# Reshaping a Minibinder Against the Glycerol-3-Phosphate Regulon Repressor

A tyrosine, flanked by other bulky side chains on a β-strand, marks this site on the glycerol-3-phosphate regulon repressor of Pseudomonadota. A 67-residue minibinder is modelled against that strand and the helices beside it. All structures and binding outcomes here are computed, with no measurements behind them.

Target sequence: MLTSQRKKIILEKLAQDGQVLAKQLSEMFGLSEDTLRRDLRELDSEGLLQRVHGGALPVSPAIGTFAERNGQESAAKRAIAKAAAAMIIPGQVVIIDGGTTSAELVKQLPPTLEATIVTHSPSVAVGLVEHPKVEVILIGGRLYKHSIVSVGAAAVEAMSHIRADIYFMA

Starting binder: MRRVEPERIEVPDAPFPLYVFPLDDNGRRRYLVILRGGDDYEVEVDDDGVVTVYRDDVEVMRRRLRR

Folding the sequences together gives this model.
């Protein structure tokens, strides 16, 4: 595996989990902890993560302005959610993939959205409870707690029968 | 209210384009990918902004996002 591909996976895992540990990455990639610590050092020097003892955390906002940064991120997510919702013809069937990014985005969808939304993510489904014109179809099954999604043969079978007009992947 | 427009990407020999919105997620670049009617297609976007499209597990397109 190329070092650039490994660094990409490290950043994706960091974004998903909120932290990474060098030991965990060592086991995941089958490489020494020293190799993974080098990767973390390089990513830190590039400003892409913040090293801590034994691992890394996401890059923090500028000192003293968490509220300003959070407000700007929410406005940006709302604008994107609105633009994405405008791509849906009222009444279409939309599949929304799971994950924390998707769960946050669906909360920002406009209340005027008219659609049937299919998901295997309880977090996405819960985020849509307040949308009065959205029908939510939650694909059930065994809960994979790491990603908070339904898995297993029943979930796969249910999804295989759905022909969606639009797919959202985040 | 600010308008946000996705990058539109043509997929060779496919009946649809892709639409990609760049996102900030905890200081990281992420992407929202929107696919109309692409049941047989899978799409990946990496951290360098390279889009890869597969049909039936075979790569059919690879392209770097413009922004």
């Amino acid at each position: 595996m190329l070092t650039s591909q490994r660094k990409k996976i490290i950043l994706e895992k960091l974004a998903q989990d909120g932290q990474v540990l060098a030991k965990q990455l060592s086991e995941m990639f089958g490489l020494s902890e020293d190799t993974l610590r080098r990767d973390l050092r390089e990513l830190d020097s590039e400003g892409l993560l913040q090293r801590v003892h034994g691992g890394a955390l996401p890059v923090s906002p500028a000192i003293g302005t968490f509220a300003e940064r959070n407000g700007q991120e929410s406005a940006a997510k709302r604008a994107i959610a609105k633009a994405a919702a405008a791509m849906i013809i009222p009444g279409q069937v939309v599949i929304i993939d799971g994950g924390t990014t998707s769960a946050e985005l669906v909360k920002q969808l406009p209340p005027t959205l008219e659609a049937t939304i299919v998901t295997h993510s309880p977090s996405v489904a819960v985020g849509l409870v307040e949308h009065p014109k959205v029908e939510v179809i939650l694909i059930g099954g065994r809960l994979y707690k790491h990603s908070i999604v339904s898995v297993g043969a029943a979930a796969v079978e249910a999804m295989s029968h759905i022909r969606a007009d639009i797919y959202f992947m985040a | 209210m600010r308008r946000v427009e996705p990058e539109r990407i043509e997929v060779p020999d496919a009946p649809f384009p892709l639409y990609v919105f760049p996102l900030d997620d905890n200081g990281r670049r992420r992407y929202l990918v929107i696919l109309r009617g692409g049941d047989d297609y899978e799409v990946e976007v990496d951290d360098d902004g390279v889009v890869t499209v597969y049909r039936d597990d075979v790569e059919v397109m690879r392209r770097r996002l413009r922004r």

Each mutant is made from the best design so far, the incumbent, and compared with it. Replaced residues always belong to the binder.

## G27A

Gly27, in a loop, grazes target Arg69. With alanine, predicted binding is reduced, and no reliable pose emerges. So faint a contact explains little; the loop may need glycine's backbone freedom.

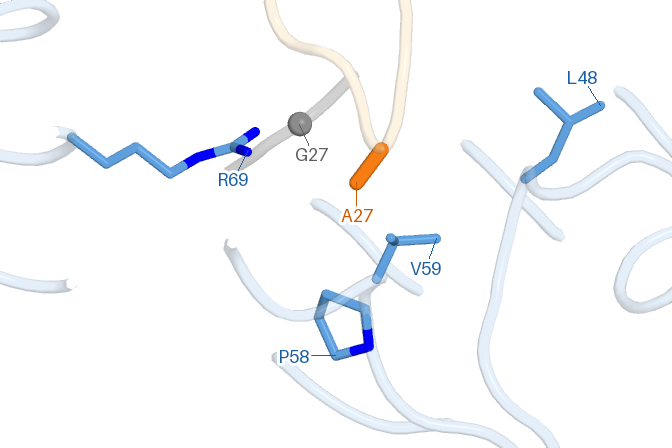
G27A overlaid on the earlier pose near target Val59 and Arg69, with the old side chain gray, the new one orange and target residues blue. Here and below, any dashes link polar atoms that lie close in one sampled model; the description keeps to bonds found in a majority of the models.

## Y31L

Tyr31, on the binder's third strand, only brushes target Met169 and Ala170. The leucine mutant is a much poorer predicted binder and cannot be placed with confidence. The contacts do not account for this, but the ring may support the binder's own fold.

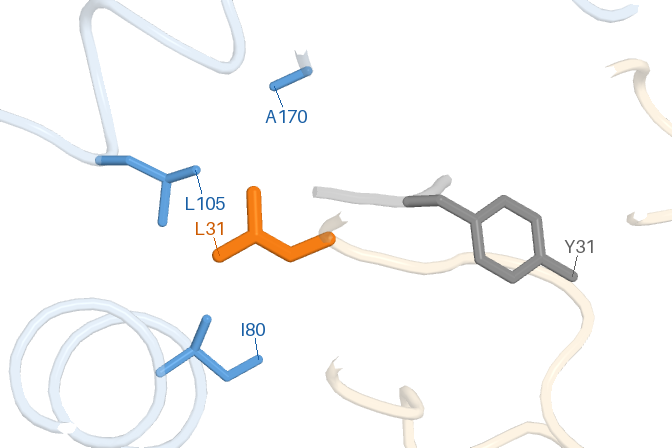
Y31L overlaid on the earlier pose near target Ile80, Leu105 and Ala170.

## I34G

Ile34 rests against target Ala84, Met87 and Phe168. Glycine is strongly disfavored by the calculation, leaving no credible pose. Removing the side chain probably both empties a hydrophobic patch and loosens the strand.

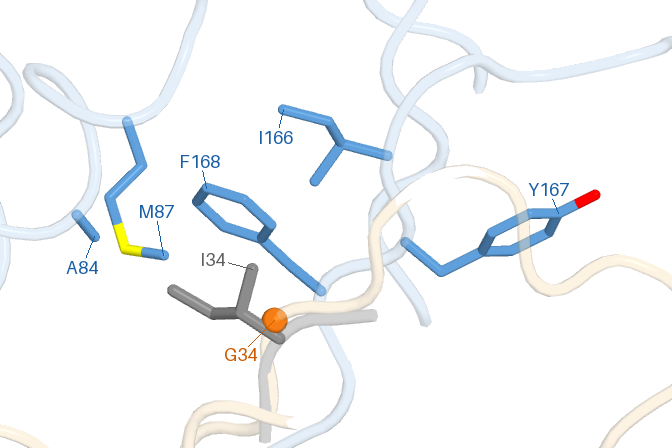
I34G overlaid on the earlier pose near target Ala84, Met87 and Phe168.

## L35K

Leu35 hydrogen-bonds to target Tyr167, backbone to backbone. The lysine mutant is predicted to bind far more tightly and becomes the incumbent. Lys35 keeps that bond and adds packing on Tyr167 and Met169, while binder Ile34 gains contact with target Ile166. Lysine's long methylene chain probably lies across these neighbors better than a forked leucine does.

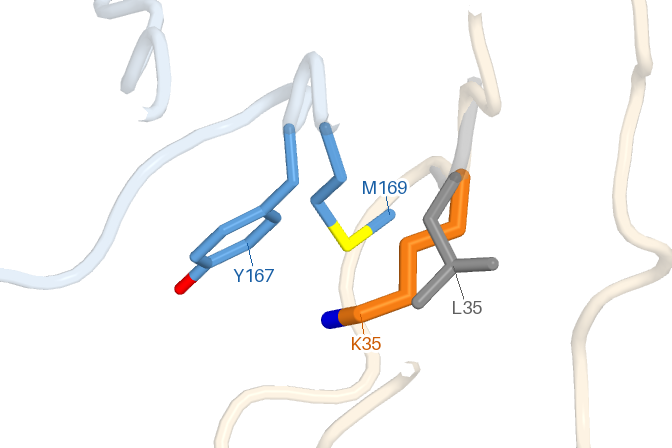
L35K beside target Tyr167 and Met169.

## V4I

Val4, in a loop, sits against target Ala79 and Ile80. Predicted binding is essentially unchanged with isoleucine, so valine stays. Ile4 meets the same partners, and although binder Asp24 now touches target Glu73, the extra carbon seems to add little.

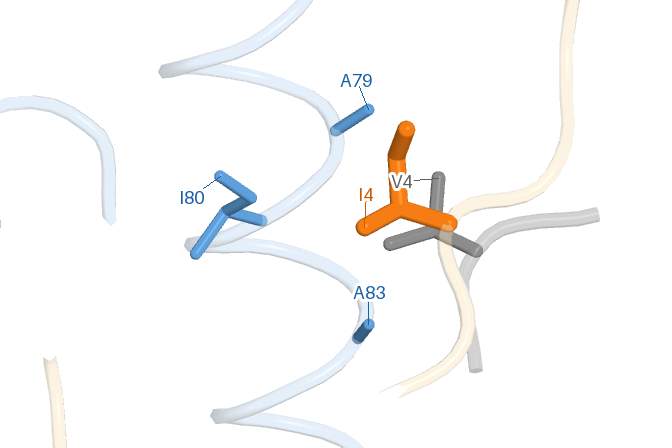
V4I beside target Ala79, Ile80 and Ala83.

## V33L, I34M and G37F

Val33 pairs with and packs against target Met169; Ile34 contacts Ala84, Met87, Ile166 and Phe168; Gly37 bonds to the Asp165 backbone. Together the replacements are predicted to be very harmful, and no dependable pose results. Added bulk may disturb the strand pairing, though no single replacement can be blamed.

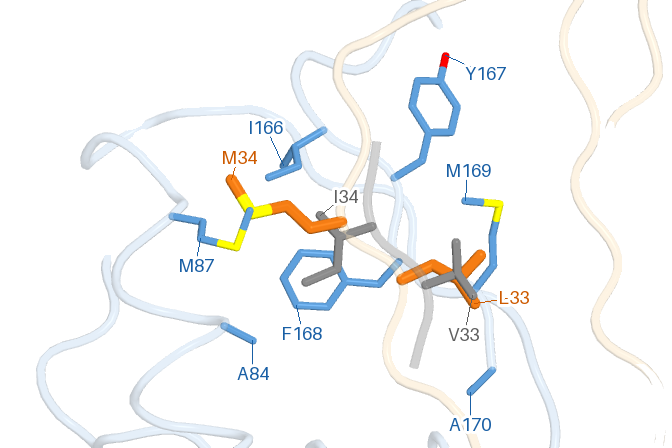
V33L and I34M overlaid on the earlier pose near target Met87, Phe168 and Met169.

## R30K

Arg30 lies just within reach of target Thr101. Lysine is predicted to be harmless but no better, and is not retained. It keeps the positive charge and the same marginal contact.

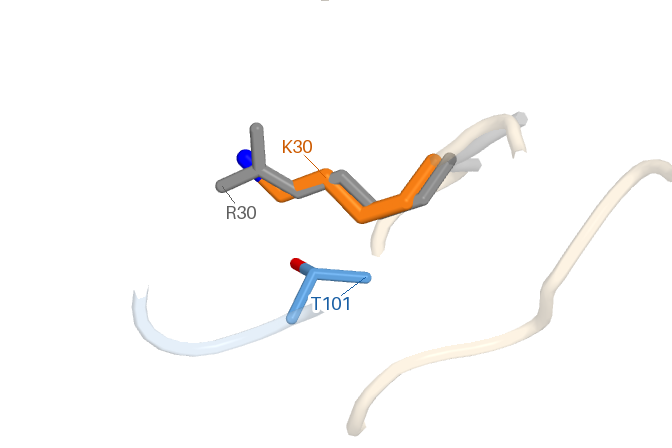
R30K beside target Thr101.

## K35V

Lys35 bonds to the target Tyr167 backbone and lies across Tyr167 and Met169. With valine, predicted binding is sharply reduced. The backbone bond survives, but the packing disappears, as does binder Ile34's contact with target Ile166. Valine suits strands, yet appears too short here.

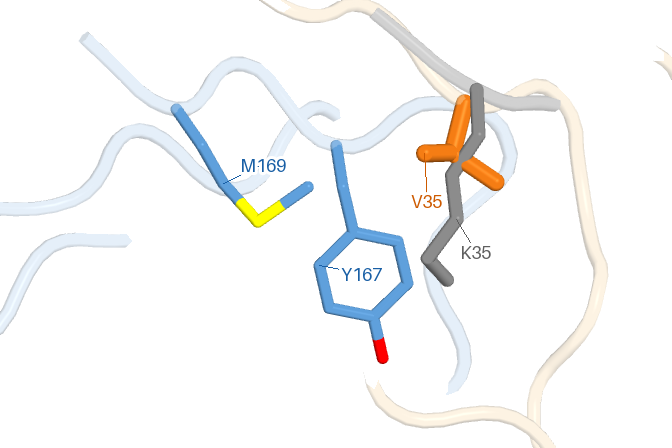
K35V beside target Tyr167 and Met169.

## D24A, N26D and V33K

Asp24 sits near the like-charged target Glu73, which Asn26 grazes, and Val33 pairs with target Met169. This mutant is predicted to bind far more weakly. It adopts a different pose: Lys33 meets target Val156, while Ala24 and Asp26 skim Thr101 and Thr100, respectively. Losing the Met169 pairing plausibly outweighs any relief of charge repulsion.

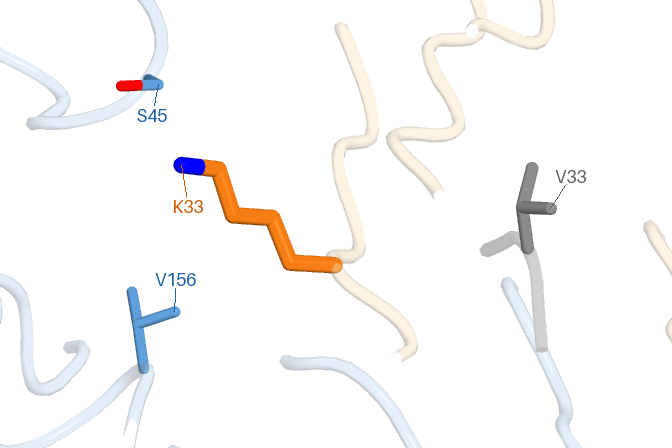
V33K near target Ser45 and Val156, with the old binder overlaid on the new pose.

## D24Y, I34V and D46S

Asp24 faces target Glu73, Ile34 occupies the hydrophobic patch around target Met87, and Asp46 has no lasting target contact. Predicted binding is improved, and this mutant takes over as the incumbent.

The pose shifts. Tyr24 hydrogen-bonds to the target Val59 backbone and packs against Val59, Ser60, Pro61 and Glu73. Val34 keeps Met87, Ile166 and Phe168 but loses Ala84, and Ser46 stays clear of the target. Binder Leu32 moves onto target Thr101 and Ala170, and binder Leu23 leaves target Ile80. Trading a repelled charge for a well-packed ring is an attractive explanation, but the tyrosine is never tested alone.

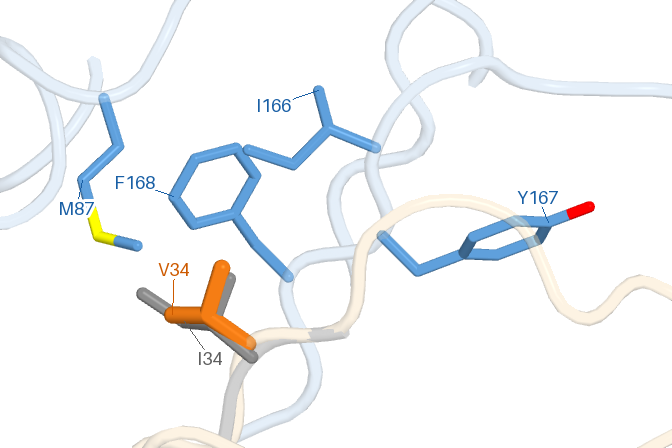
I34V beside target Met87, Ile166 and Phe168, with the old binder overlaid on the new pose.

## L23Q, K35L and D39Q

Leu23 leans on target Lys77, and Lys35 on Tyr167 and Met169. Asp39 forms a salt bridge with target Arg163 and hydrogen bonds to Tyr167 and the Ala164 backbone. The combination is heavily disfavored by the calculation. In a shifted pose, Gln23 turns to target Ile80 and Thr101, Leu35 misses Met169, and Gln39 merely packs on Arg163. Any of these changes could contribute.

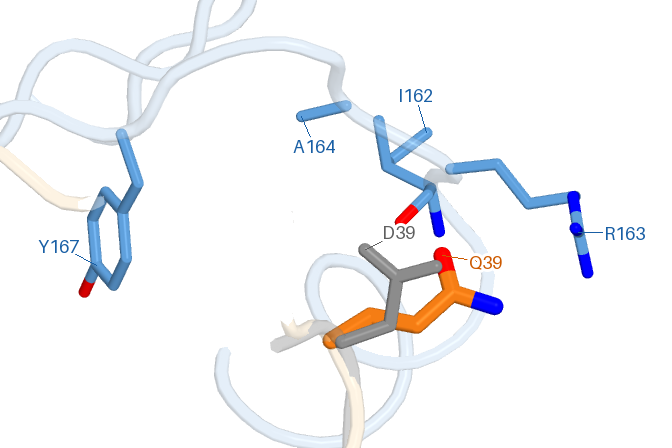
D39Q beside target Arg163, Ala164 and Tyr167.

## L23T, Y31F and L32V

Leu23 contacts target Lys77, Tyr31 brushes Met169 and Ala170, and Leu32 spans Thr101 and Ala170. The mutant is a far poorer predicted binder. Thr23 scarcely reaches Lys77 or Ile80, Val32 loses Ala170, and Phe31 sits much like tyrosine. Shortening both leucines probably loosens the fit, although the missing hydroxyl may also matter.

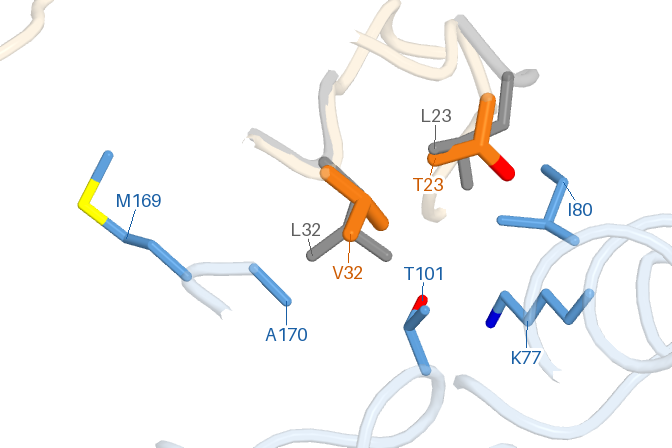
L23T and L32V near target Lys77, Thr101 and Ala170, with the old binder overlaid on the new pose.

## D25E

Asp25 forms a salt bridge with target Lys77. Glutamate leaves predicted binding about the same, and the incumbent stands. Glu25 preserves the bridge and adds a hydrogen bond to target Thr100, which may only replace a bond to water.

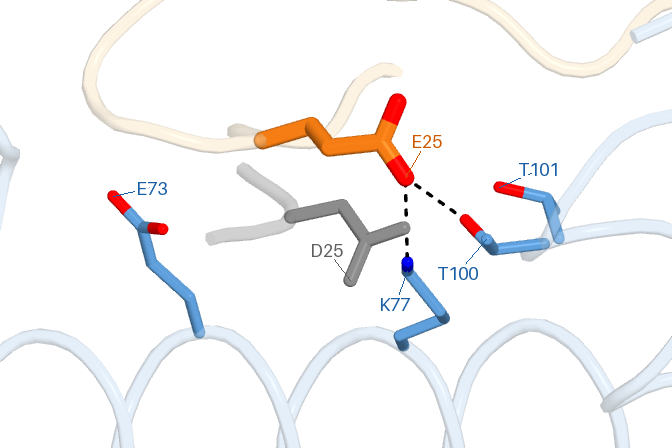
D25E beside target Lys77 and Thr100.

## L23Q

Leu23 rests on target Lys77. Glutamine alone is predicted to be very harmful. The pose shifts as Gln23 packs on target Ile80 and Thr101 and hydrogen-bonds to the latter. A polar amide apparently substitutes poorly for leucine, and could by itself account for the earlier loss with L23Q, K35L and D39Q.

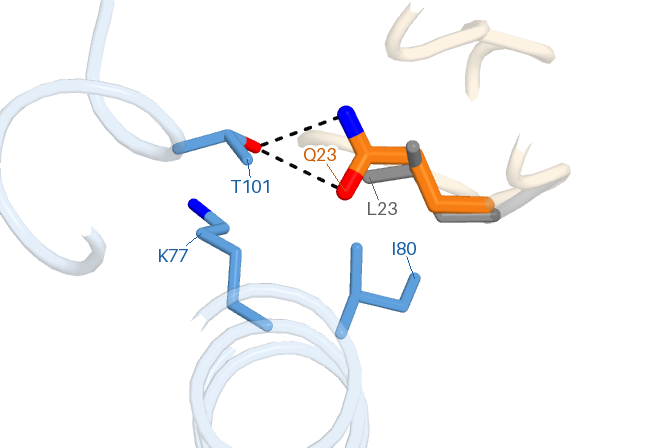
L23Q near target Lys77, Ile80 and Thr101, with the old binder overlaid on the new pose.

## F21L, Y24P and R28K

Phe21 covers target Ile80, Ala83, Ala84 and Met87; Tyr24 engages target Val59 through Pro61 and Glu73; Arg28 has no steady partner. Predicted binding is greatly reduced. The binder shifts, Leu21 keeps only Ile80 and Ala84, Pro24 moves to Ile80, and Lys28 remains free. The bridge from binder Asp25 to target Lys77 also breaks. Losing both rings is a likely cause, and proline may distort the strand.

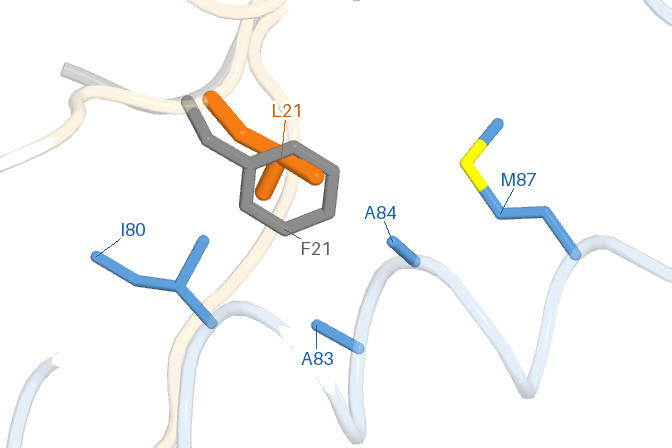
F21L beside target Ile80, Ala83, Ala84 and Met87.

## Y19L, Y31S and R36E

Tyr19 packs on target Met87, and Tyr31 skims Met169 and Ala170. Arg36 bonds to the Met87 backbone and touches target Ile166. The mutant is predicted to bind much more weakly, with no trustworthy pose. Glutamate cannot donate arginine's hydrogen bond, but losing either tyrosine could also be responsible.

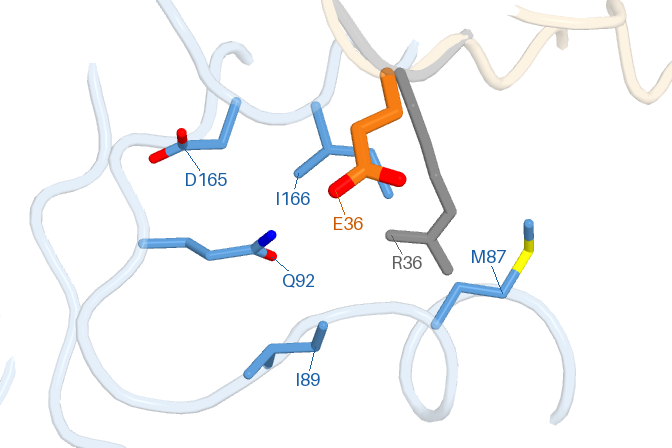
R36E overlaid on the earlier pose near target Met87, Asp165 and Ile166.

## N26K, K35Y and D39I

Asn26 bonds through its backbone to target Glu73, Lys35 lies on Tyr167 and Met169, and Asp39 bridges to Arg163. These replacements are disfavored by the calculation. Although the pose shifts, Lys26 and Tyr35 keep their predecessors' contacts. Ile39 still packs on Arg163 but forfeits the salt bridge and hydrogen bonds, a plausible though unisolated cause.

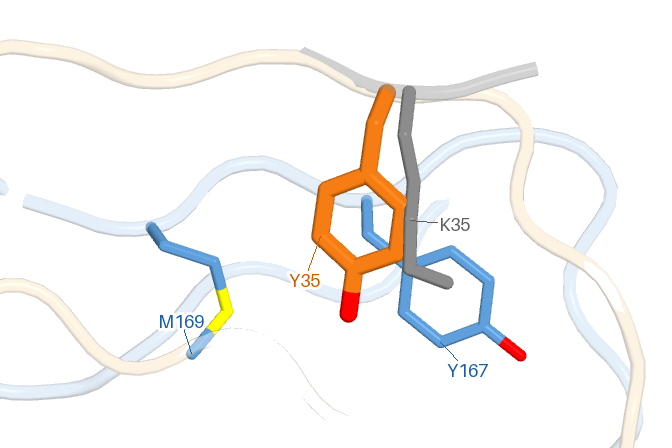
K35Y beside target Tyr167 and Met169, with the old binder overlaid on the new pose.

## The resulting design

The best design carries L35K together with D24Y, I34V and D46S. It is predicted to bind far more tightly than the starting binder, with a confidently modelled interface.

Final binder: MRRVEPERIEVPDAPFPLYVFPLYDNGRRRYLVVKRGGDDYEVEVSDDGVVTVYRDDVEVMRRRLRR

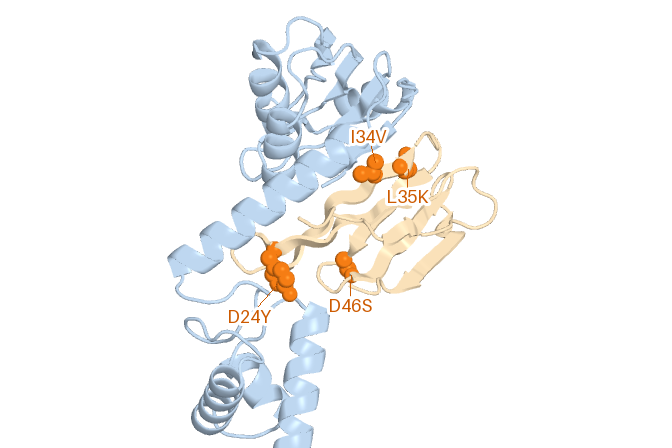
The final complex, with the target pale blue, the binder pale orange and side chains that differ from the start as orange spheres.

## What the target wants

The predictions favor a binder strand paired with target Asp165, Tyr167 and Met169 through positions 37, 35 and 33. Position 34 needs a hydrophobic side chain, such as valine or isoleucine, against target Met87, Ile166 and Phe168. Position 35 does best with lysine, long enough to cover target Tyr167 and Met169.

Around that strand, the calculations favor leucine at 23 against target Lys77 and an acid at 25 to bridge to it. Evidence from combined replacements also supports Phe21 on the target helix, Tyr24 on the loop at target Val59, Leu32 reaching target Ala170, and Asp39 beside target Arg163.

Binder positions 4 and 30 tolerate conservative replacements. The predictions argue against glycine at 34, leucine or valine at 35, and glutamine at 23. They also warn against casually replacing Gly27 or Tyr31, which appear to matter despite their slight contact with the target.